# Fitting a minibinder to an acidic Knr4/Smi1-like domain

The target, a Knr4/Smi1-like domain-containing protein from Bacillales: MITKELIIDFINKHANPHDFTGGINEEKIKKIEEDLQTSLPESYKWFLRNYGSGGSFGVEILGHGLVSPEVVEFTKDYRELYNLPNHIVVVVEVDAFAYCLDTQKMDDGECPVVTWVYQSGYDHQKASNFLEFLWEYLNQAKEDWYEEE

The starting design, a 92-residue helical minibinder: REEIAKRILKRLLERLYPDERYREVIERYVGIDPLDPENRKEYERLRGRLNANLKFRYLLAYFRRAAPFFIAGKISEETLEEVAEEIVEAAQ

This is the structural model for those sequences.
């Protein structure tokens, strides 16, 4: 089971200055949910509250940056461009596909993270929830980072 | 349209990363098909290396937002080139 403490310890050990843009308050989180017209899982809201956006090892989790909520901007762009359903929220963008929260499958305040291919839609479940996704994604990026050295 | 976007992106990345160490990373990144499942791990790894520069990571996000609109025909090639030029100017 992936806990917030595991993520916090990982980030404290490995993060460089400016890897994360910084947490946001509850009013901004509520605004994000209103703008997206869907509810967010508790673990992703925890990430917004404590980190905002970003990641170590080249990871770029979409959230709320220094100026604007990129999670809203990219998600709305994809709704316009690719007819992304309103219950799909883009949290990682990788040019041809994205990792997204599937908020229609909310259960006990959490929902799965799925792979969404822009031209064909839903591809597969990437993780059972956002904490599991974040842990696996950061660790994979760390391994890739040091293998290149 | 996709090929044009890749060409503009390649030139943008070469201007941000003029060091020869990045030349192969850039050529591989723009040249492989990210929709091919066999390429996904390598594509993400190459993306991560290009995101390692914190300043360029945030600047490149503007291009990544604009390029899909160009590919969809909603903005012009000139507009996408202007986005790339503004990124280069901001990076200096």
């Amino acid at each position: 089971m992936i806990t917030k403490e595991l993520i916090i310890d990982f980030i404290n050990k490995h993060a460089n200055p400016h890897d994360f843009t910084g947490g946001i308050n509850e009013e901004k989180i509520k605004k994000i949910e209103e703008d997206l017209q869907t509810s967010l899982p508790e673990s992703y809201k925890w990430f917004l509250r404590n980190y905002g956006s970003g990641g170590s090892f080249g990871v770029e989790i979409l959230g709320h940056g220094l100026v604007s909520p990129e999670v809203v901007e990219f998600t709305k762009d994809y709704r316009e461009l690719y007819n992304l359903p309103n219950h799909i929220v883009v949290v990682v963008e990788v040019d041809a596909f994205a990792y997204c929260l599937d908020t229609q499958k909310m259960d006990d305040g959490e929902c799965p993270v799925v792979t969404w291919v822009y031209q064909s839609g839903y591809d597969h479940q990437k993780a059972s929830n956002f904490l599991e996704f974040l842990w696996e994604y950061l660790n994979q990026a760390k391994e890739d980072w040091y293998e290149e050295e | 349209r996709e090929e044009i976007a890749k060409r503009i992106l390649k030139r943008l990345l070469e201007r941000l990363y003029p060091d020869e160490r990045y030349r192969e990373v850039i050529e591989r990144y723009v040249g492989i098909d990210p929709l091919d499942p066999e390429n996904r791990k390598e594509y993400e790894r190459l993306r991560g290396r290009l995101n390692a520069n914190l300043k360029f990571r945030y600047l490149l996000a503007y291009f990544r937002r604009a390029a899909p609109f160009f590919i969809a025909g909603k903005i012009s090639e000139e507009t996408l080139e202007e986005v790339a030029e503004e990124i280069v100017e901001a990076a200096q």

The site mixes acidic residues, including the target's Glu60, Asp77, Glu93, Asp95 and Glu148, with hydrophobic ones such as Phe74, Leu81, Val94 and Phe97. The binder meets it mainly through helices 3 and 4. All structures here are computed models, and all binding outcomes are predictions drawn from them, not measurements.

Each trial starts from the best design so far. The changed residues always belong to the binder, and the residues they touch belong to the target.

## The flanks of the interface

Tyr43 in helix 3 rests against Val94 and hydrogen-bonds to Asp95, while Pro68 in helix 4 only grazes Leu81 and Tyr82. Does alanine in place of Tyr43, with arginine in place of Pro68, sacrifice binding strength? Yes, predicted strength falls, and the starting design stays. Arg68 reaches Phe74 and Tyr82 and forms a salt bridge with Glu93, but Ala43 holds no lasting contact. Losing the tyrosine may outweigh the new bridge, though the changes are not tested apart.

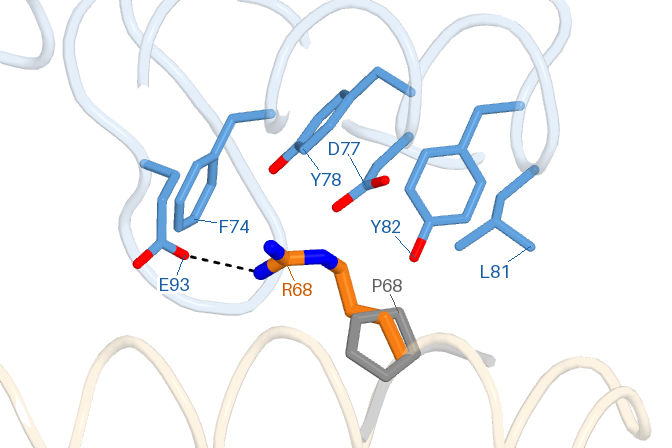
Arginine in place of Pro68 near the target's Phe74, Tyr82 and Glu93, with the old side chain gray, the new one orange and target residues blue. These views use one predicted model apiece and draw its polar contacts as dashes; a bond that most other predictions lack is treated as absent in the text.

In helix 3, Glu44 lies against Phe97 and hydrogen-bonds to Tyr99, and Arg45 touches Asp144 and pairs with Glu148. What is the impact of valine in place of Glu44 and lysine in place of Arg45? Predicted binding strength increases, and both changes are carried forward. Val44 nestles among Val94, Phe97 and Tyr137, while Lys45 bridges to Glu147 and Glu148. The pair plausibly matches a greasy side chain to a greasy patch while keeping positive charge beside the acids.

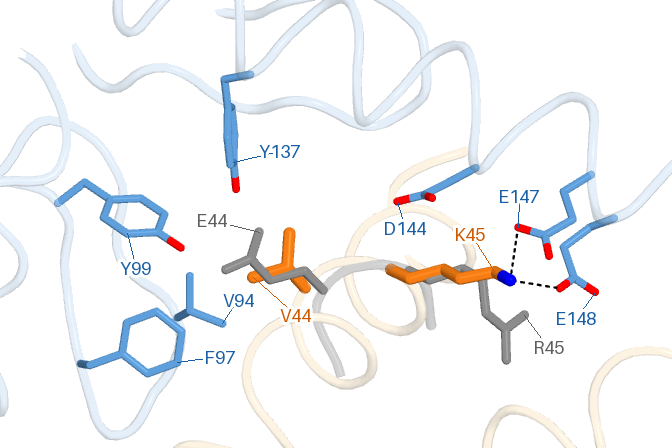
Valine in place of Glu44 and lysine in place of Arg45, with the target's Val94, Phe97, Tyr137, Glu147 and Glu148.

Glu2 in helix 1 just brushes Gln119. How does arginine in place of Glu2 affect the favourability of binding? In the prediction it is essentially unaffected, and the change is not kept. Arginine brushes Gln119 just as lightly, so the position is probably too peripheral for charge to matter much.

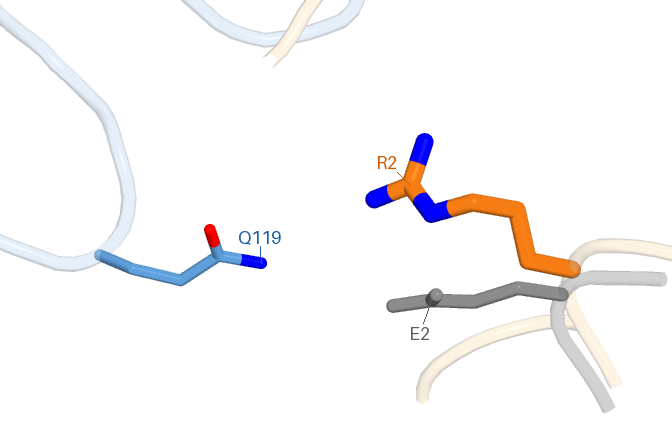
Arginine in place of Glu2, beside the target's Gln119.

## The middle of the interface

Ala61 in helix 4 hardly reaches Phe74. Is glutamine in place of Ala61 a gain-of-affinity change? Yes, predicted affinity improves, and this becomes the best design so far. Gln61 packs against Phe74 and hydrogen-bonds to Glu60, although the binder's Arg64 loses its bridge to Glu93. The longer side chain seems to fill unused space while offering its amide to a nearby acid.

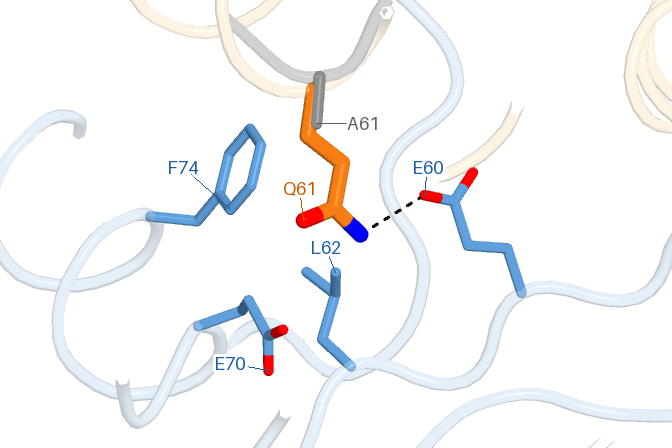
Glutamine in place of Ala61, with the target's Glu60, Glu70 and Phe74.

Gly48 in helix 3 makes only glancing contact with Phe57, Gly58 and Trp145. Does glutamine in place of Gly48 affect how the binder binds? It doesn't appear to shift predicted strength, so glycine stays. Gln48 settles against Gly58 and Ala141. There seems to be room for a side chain here, but added contact need not bring added affinity.

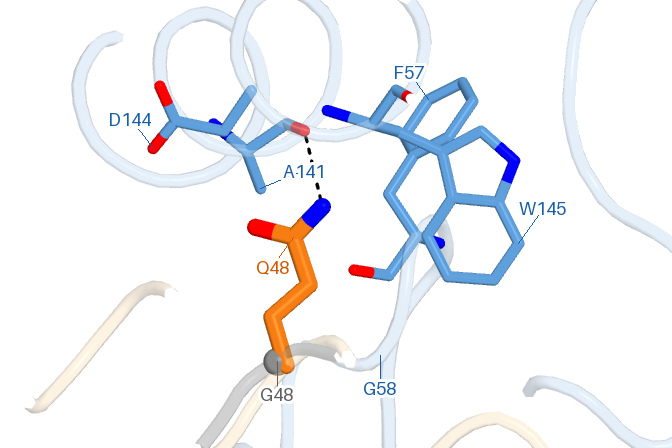
Glutamine in place of Gly48, with the target's Gly58, Ala141 and Trp145.

Arg47 in helix 3 forms salt bridges with Glu93 and Asp95, hydrogen-bonds to the Glu93 backbone and leans on Val94. Is a design with leucine in place of Arg47 likely to gain or lose affinity? It is predicted to lose affinity, and the change is dropped. Leucine keeps only the Val94 contact. It can mimic arginine's hydrocarbon stem but not its charged tip, which probably leaves the acids less well satisfied.

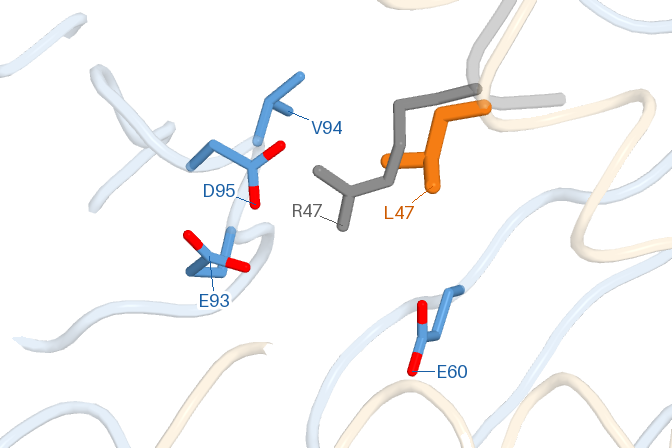
Leucine in place of Arg47, with the target's Glu93, Val94 and Asp95.

Glu3 in helix 1 has no regular partner, and Val44 sits among Val94, Phe97 and Tyr137. Does alanine in place of Glu3, with glutamate in place of Val44, cost binding strength? Yes, the predicted loss is large, and neither is kept. Ala3 also stays clear of the target, while Glu44 hydrogen-bonds to Tyr99 and Tyr137. Those bonds may not repay burying a charge in a hydrophobic patch, although an indirect effect of Ala3 cannot be excluded.

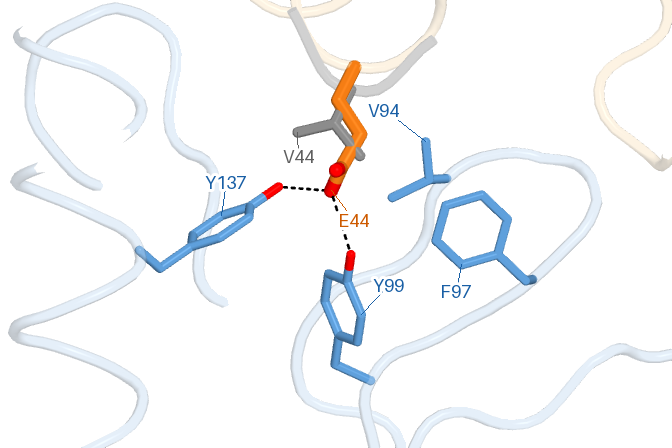
Glutamate in place of Val44, with the target's Val94, Phe97, Tyr99 and Tyr137.

Gly48 skims the surface around Gly58, and Phe63 in helix 4 has no steady hold on the target. What does glutamine in place of Gly48 do alongside tyrosine in place of Phe63? Predicted strength stays about level, and the best design so far stands. Gln48 again meets Gly58 and Ala141, and Tyr63 finds no partner. Since the glutamine alone is neutral, the tyrosine probably is too.

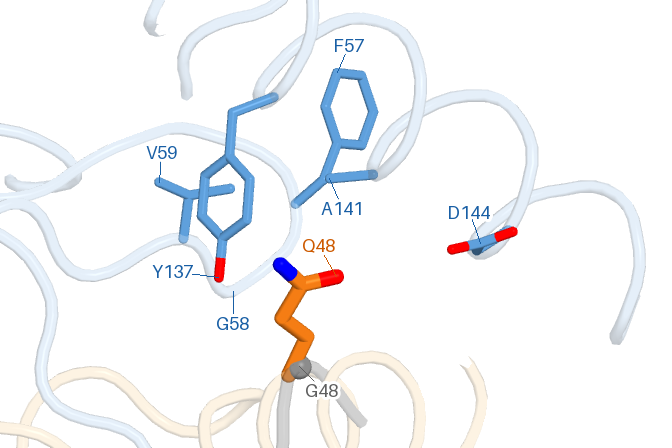
Glutamine in place of Gly48, with the target's Phe57, Gly58 and Ala141.

Arg40 in helix 3 lies on Phe97 and pairs with Asp123, while Arg47 bridges Glu93 and Asp95. How does the favourability of binding respond to glutamine in place of Arg40 and asparagine in place of Arg47? It drops sharply in the prediction, so both arginines stay. Gln40 still touches Phe97 and Asn47 touches Val94, but their salt bridges are gone. Neutral amides appear to be poor stand-ins for positive charge here.

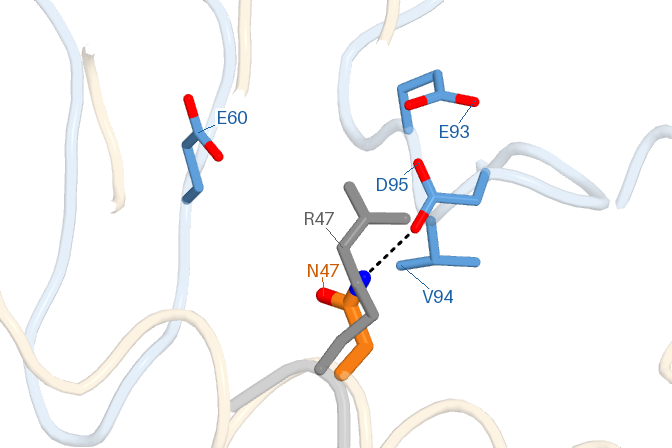
Asparagine in place of Arg47, with the target's Glu93, Val94 and Asp95.

## Helix 4 and the Asp95 loop

Leu54, at the start of helix 4, touches His18 and Asp19; further along, Arg64 pairs with Glu60 and rests on Phe74. Do tryptophan in place of Leu54 and proline in place of Arg64 gain affinity? No, they reduce predicted affinity and are set aside. Trp54 touches only His18. Pro64 contacts Phe74 and Glu93, with a backbone hydrogen bond to Tyr78, but the Glu60 bridge is lost. That loss could contribute, as could the strain of a mid-helix proline.

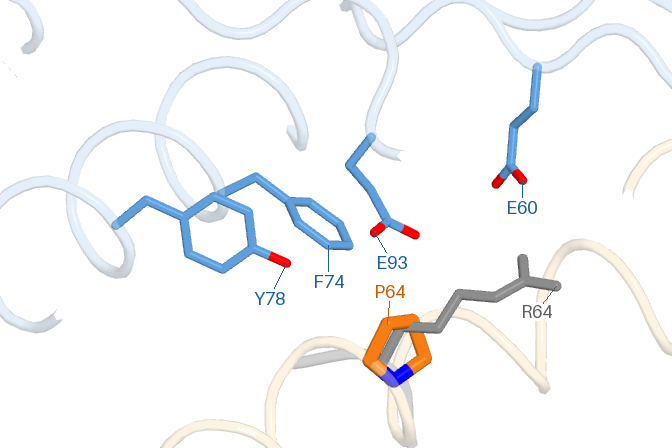
Proline in place of Arg64, with the target's Glu60, Phe74, Tyr78 and Glu93.

Tyr43 hydrogen-bonds to Asp95 beside Val94, and Phe69 in helix 4 lies across Asp77, Glu80 and Leu81. Do tryptophan in place of Tyr43 and glutamine in place of Phe69 affect binding? They seem to: predicted binding weakens greatly, and neither is kept. Trp43 extends to Phe97 and trades the Asp95 hydrogen bond for one to the Val94 backbone, while Gln69 loses hold of the target. Removing the ring at 69 is a plausible cause, but the bulkier tryptophan may share the blame.

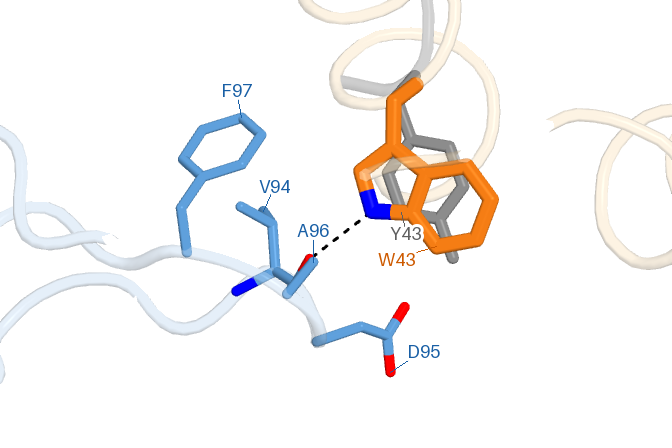
Tryptophan in place of Tyr43, with the target's Val94, Asp95 and Phe97.

Arg40 pairs with Asp123, and Arg47 with Glu93 and Asp95. Is affinity likely to rise or fall with isoleucine in place of each? It is predicted to fall steeply, and the changes are discarded. The model finds no reliable binding position, so new contacts cannot be read. The result fits the other replacements of Arg47, which all remove its charge.

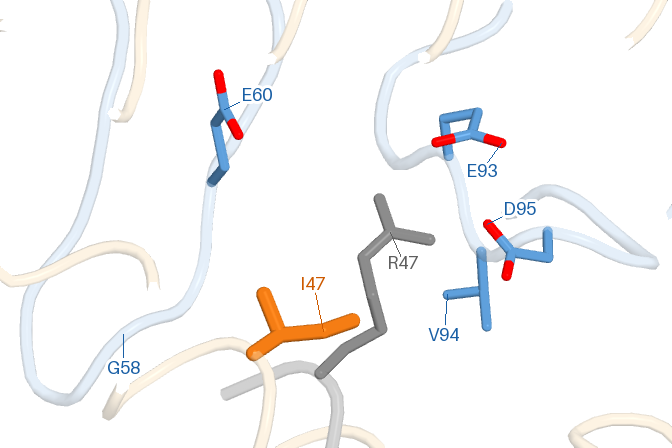
Isoleucine in place of Arg47, with the target's Glu60, Glu93 and Asp95.

Tyr29 in helix 2 hydrogen-bonds to Asp95, and Arg64 bridges to Glu60. Do histidine in place of Tyr29 and glutamate in place of Arg64 sacrifice strength? Yes, heavily in the prediction, so neither is carried forward. The binder's placement again becomes uncertain. Repulsion between the new glutamate and the target's Glu60 and Glu93 is a reasonable guess, though the histidine's share is unknown.

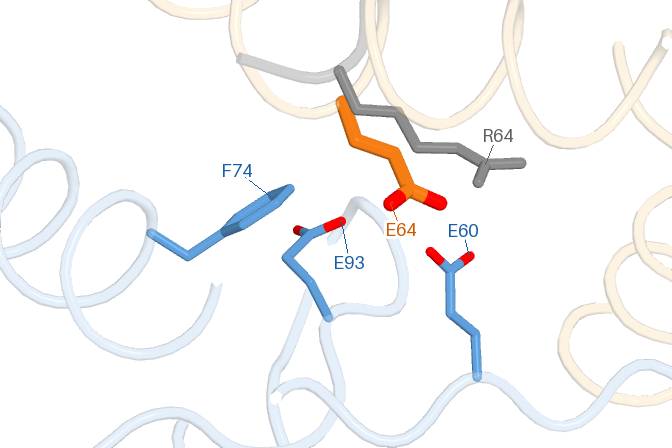
Glutamate in place of Arg64, with the target's Glu60, Phe74 and Glu93.

Arg65 in helix 4 lies along Phe74 and forms salt bridges with Glu73 and Asp77. What is the impact of phenylalanine in place of Arg65? Predicted strength decreases sharply, and arginine stays. Phe65 packs against Phe74 and Asp77 but cannot pair with the acids, and the binder's Gln61 and Arg64 lose some packing too. This lone change suggests that charge matters more here than an aromatic ring.

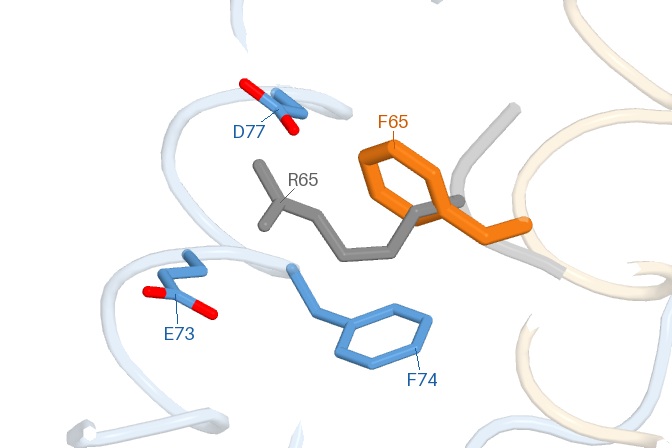
Phenylalanine in place of Arg65, with the target's Glu73, Phe74 and Asp77.

## The acidic rim and the target's His18 and Gly55 loops

Lys45 touches Asp144 and pairs with Glu147. How does aspartate in place of Lys45 affect the favourability of binding? It goes far down in the model, and lysine is retained. Asp45 still touches Asp144, but the bridge disappears, and a new one from the binder's Lys41 to Asp144 does not rescue it. An acid facing this cluster of acids is probably repelled.

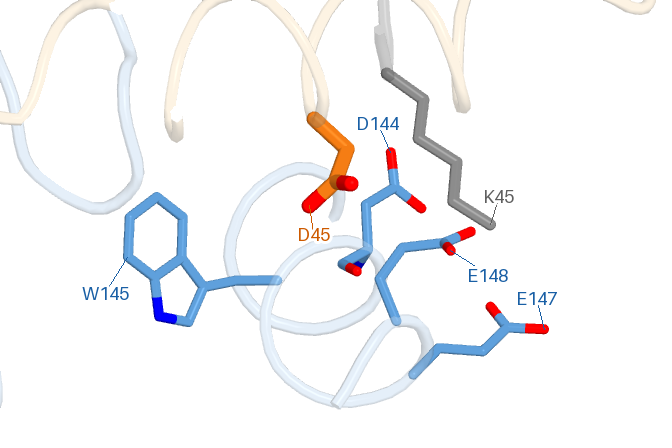
Aspartate in place of Lys45, with the target's Asp144, Glu147 and Glu148.

Arg57 in helix 4 hydrogen-bonds to the backbone of Gly55 and Val59, while Pro68 grazes Leu81 and Tyr82. Do tyrosine in place of Arg57 and tryptophan in place of Pro68 gain affinity? No, predicted affinity is much lower, and both are dropped. Trp68 spreads over Tyr78, Tyr82, Asp95 and Ala96, but Tyr57 only rests on Glu60. The lost backbone bonds may outweigh the new packing, or the tryptophan may crowd the interface.

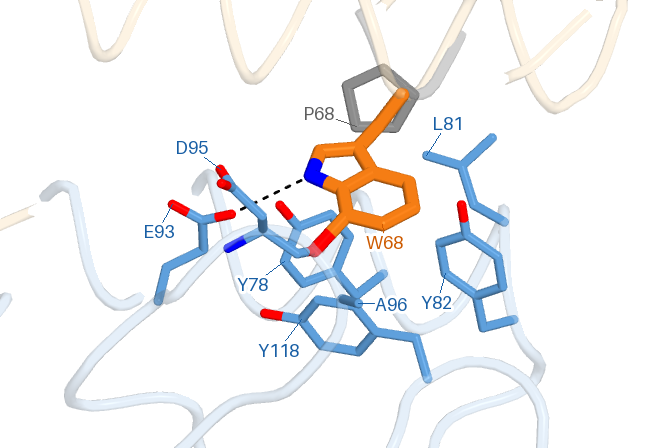
Tryptophan in place of Pro68, with the target's Tyr78, Tyr82, Asp95 and Ala96.

Leu54 touches His18 and Asp19, and its neighbour Lys55 has no consistent target contact. Do proline in place of Leu54 and arginine in place of Lys55 affect binding? They seem to: predicted binding improves, giving a new best design so far. Pro54 touches only His18 and Arg55 gains no partner, so contacts do not explain the gain. Proline often suits a helix's first turn and might steady helix 4.

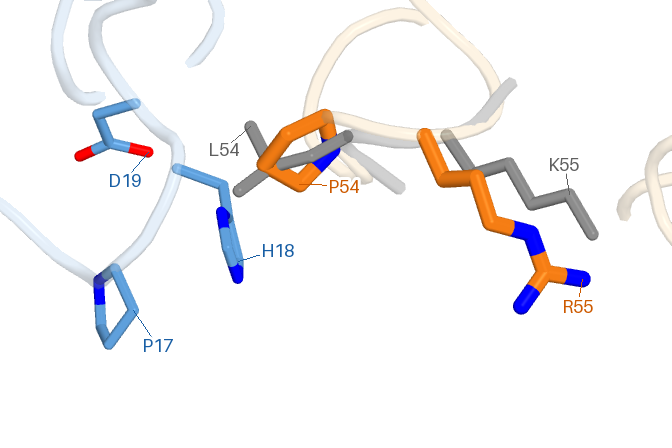
Proline in place of Leu54 and arginine in place of Lys55, with the target's Pro17, His18 and Asp19.

Leu35, in the loop before helix 3, rests on Ala96, and Pro54 rests on His18. Is affinity likely to be gained or lost with glycine in place of Leu35 and lysine in place of Pro54? A large loss is predicted, and neither is kept. Both positions lose contact, the binder shifts, and its Lys45 and Arg47 give up bridges to Glu148 and Glu60. These small contacts may help hold the binder in register.

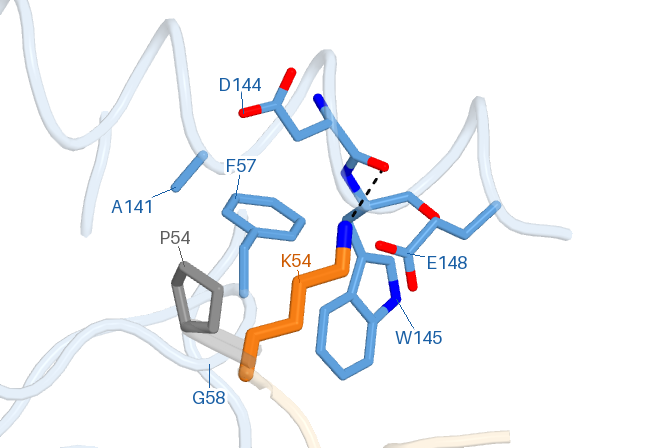
Lysine in place of Pro54, with the old binder laid onto the new pose and the target's Phe57, Gly58, Asp144 and Trp145 drawn.

## What this target wants from a binder

The best design overall carries Val44, Lys45, Pro54, Arg55 and Gln61. It has a confidently modelled interface and is predicted to bind far better than the start.

Its sequence: REEIAKRILKRLLERLYPDERYREVIERYVGIDPLDPENRKEYVKLRGRLNANPRFRYLLQYFRRAAPFFIAGKISEETLEEVAEEIVEAAQ

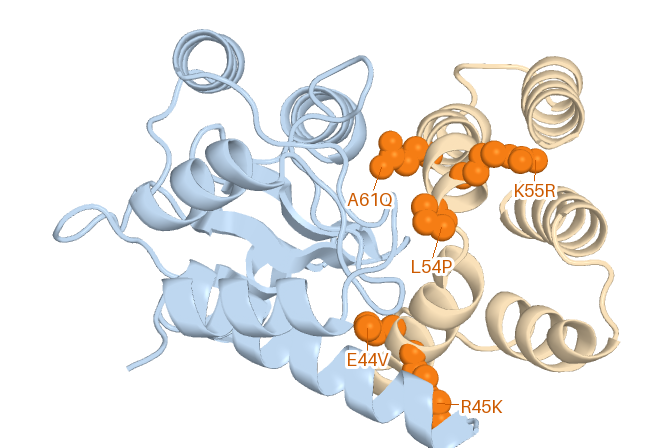
The final complex, with the target pale blue, the binder pale orange and side chains that differ from the start as orange spheres.

The predictions favor positive charge facing the target's acids. Single changes show this most clearly for the binder's Arg47 at Glu93 and Asp95, Arg65 at Glu73 and Asp77, and Lys45 at Glu147 and Glu148. Paired changes also suggest keeping the binder's Arg40, Arg57 and Arg64.

Between the charges, the predictions favor glutamine at binder position 61, reaching Glu60 and Phe74. Less directly, they favor a compact hydrophobic residue at 44 beside Val94, tyrosine at 43, phenylalanine at 69, leucine at 35, and proline at 54 together with arginine at 55. The changes tried at 2, 48 and 63 make little difference.

They argue against acids at binder positions 44, 45 and 64, and against trading the salt bridges at 47 or 65 for hydrophobic packing.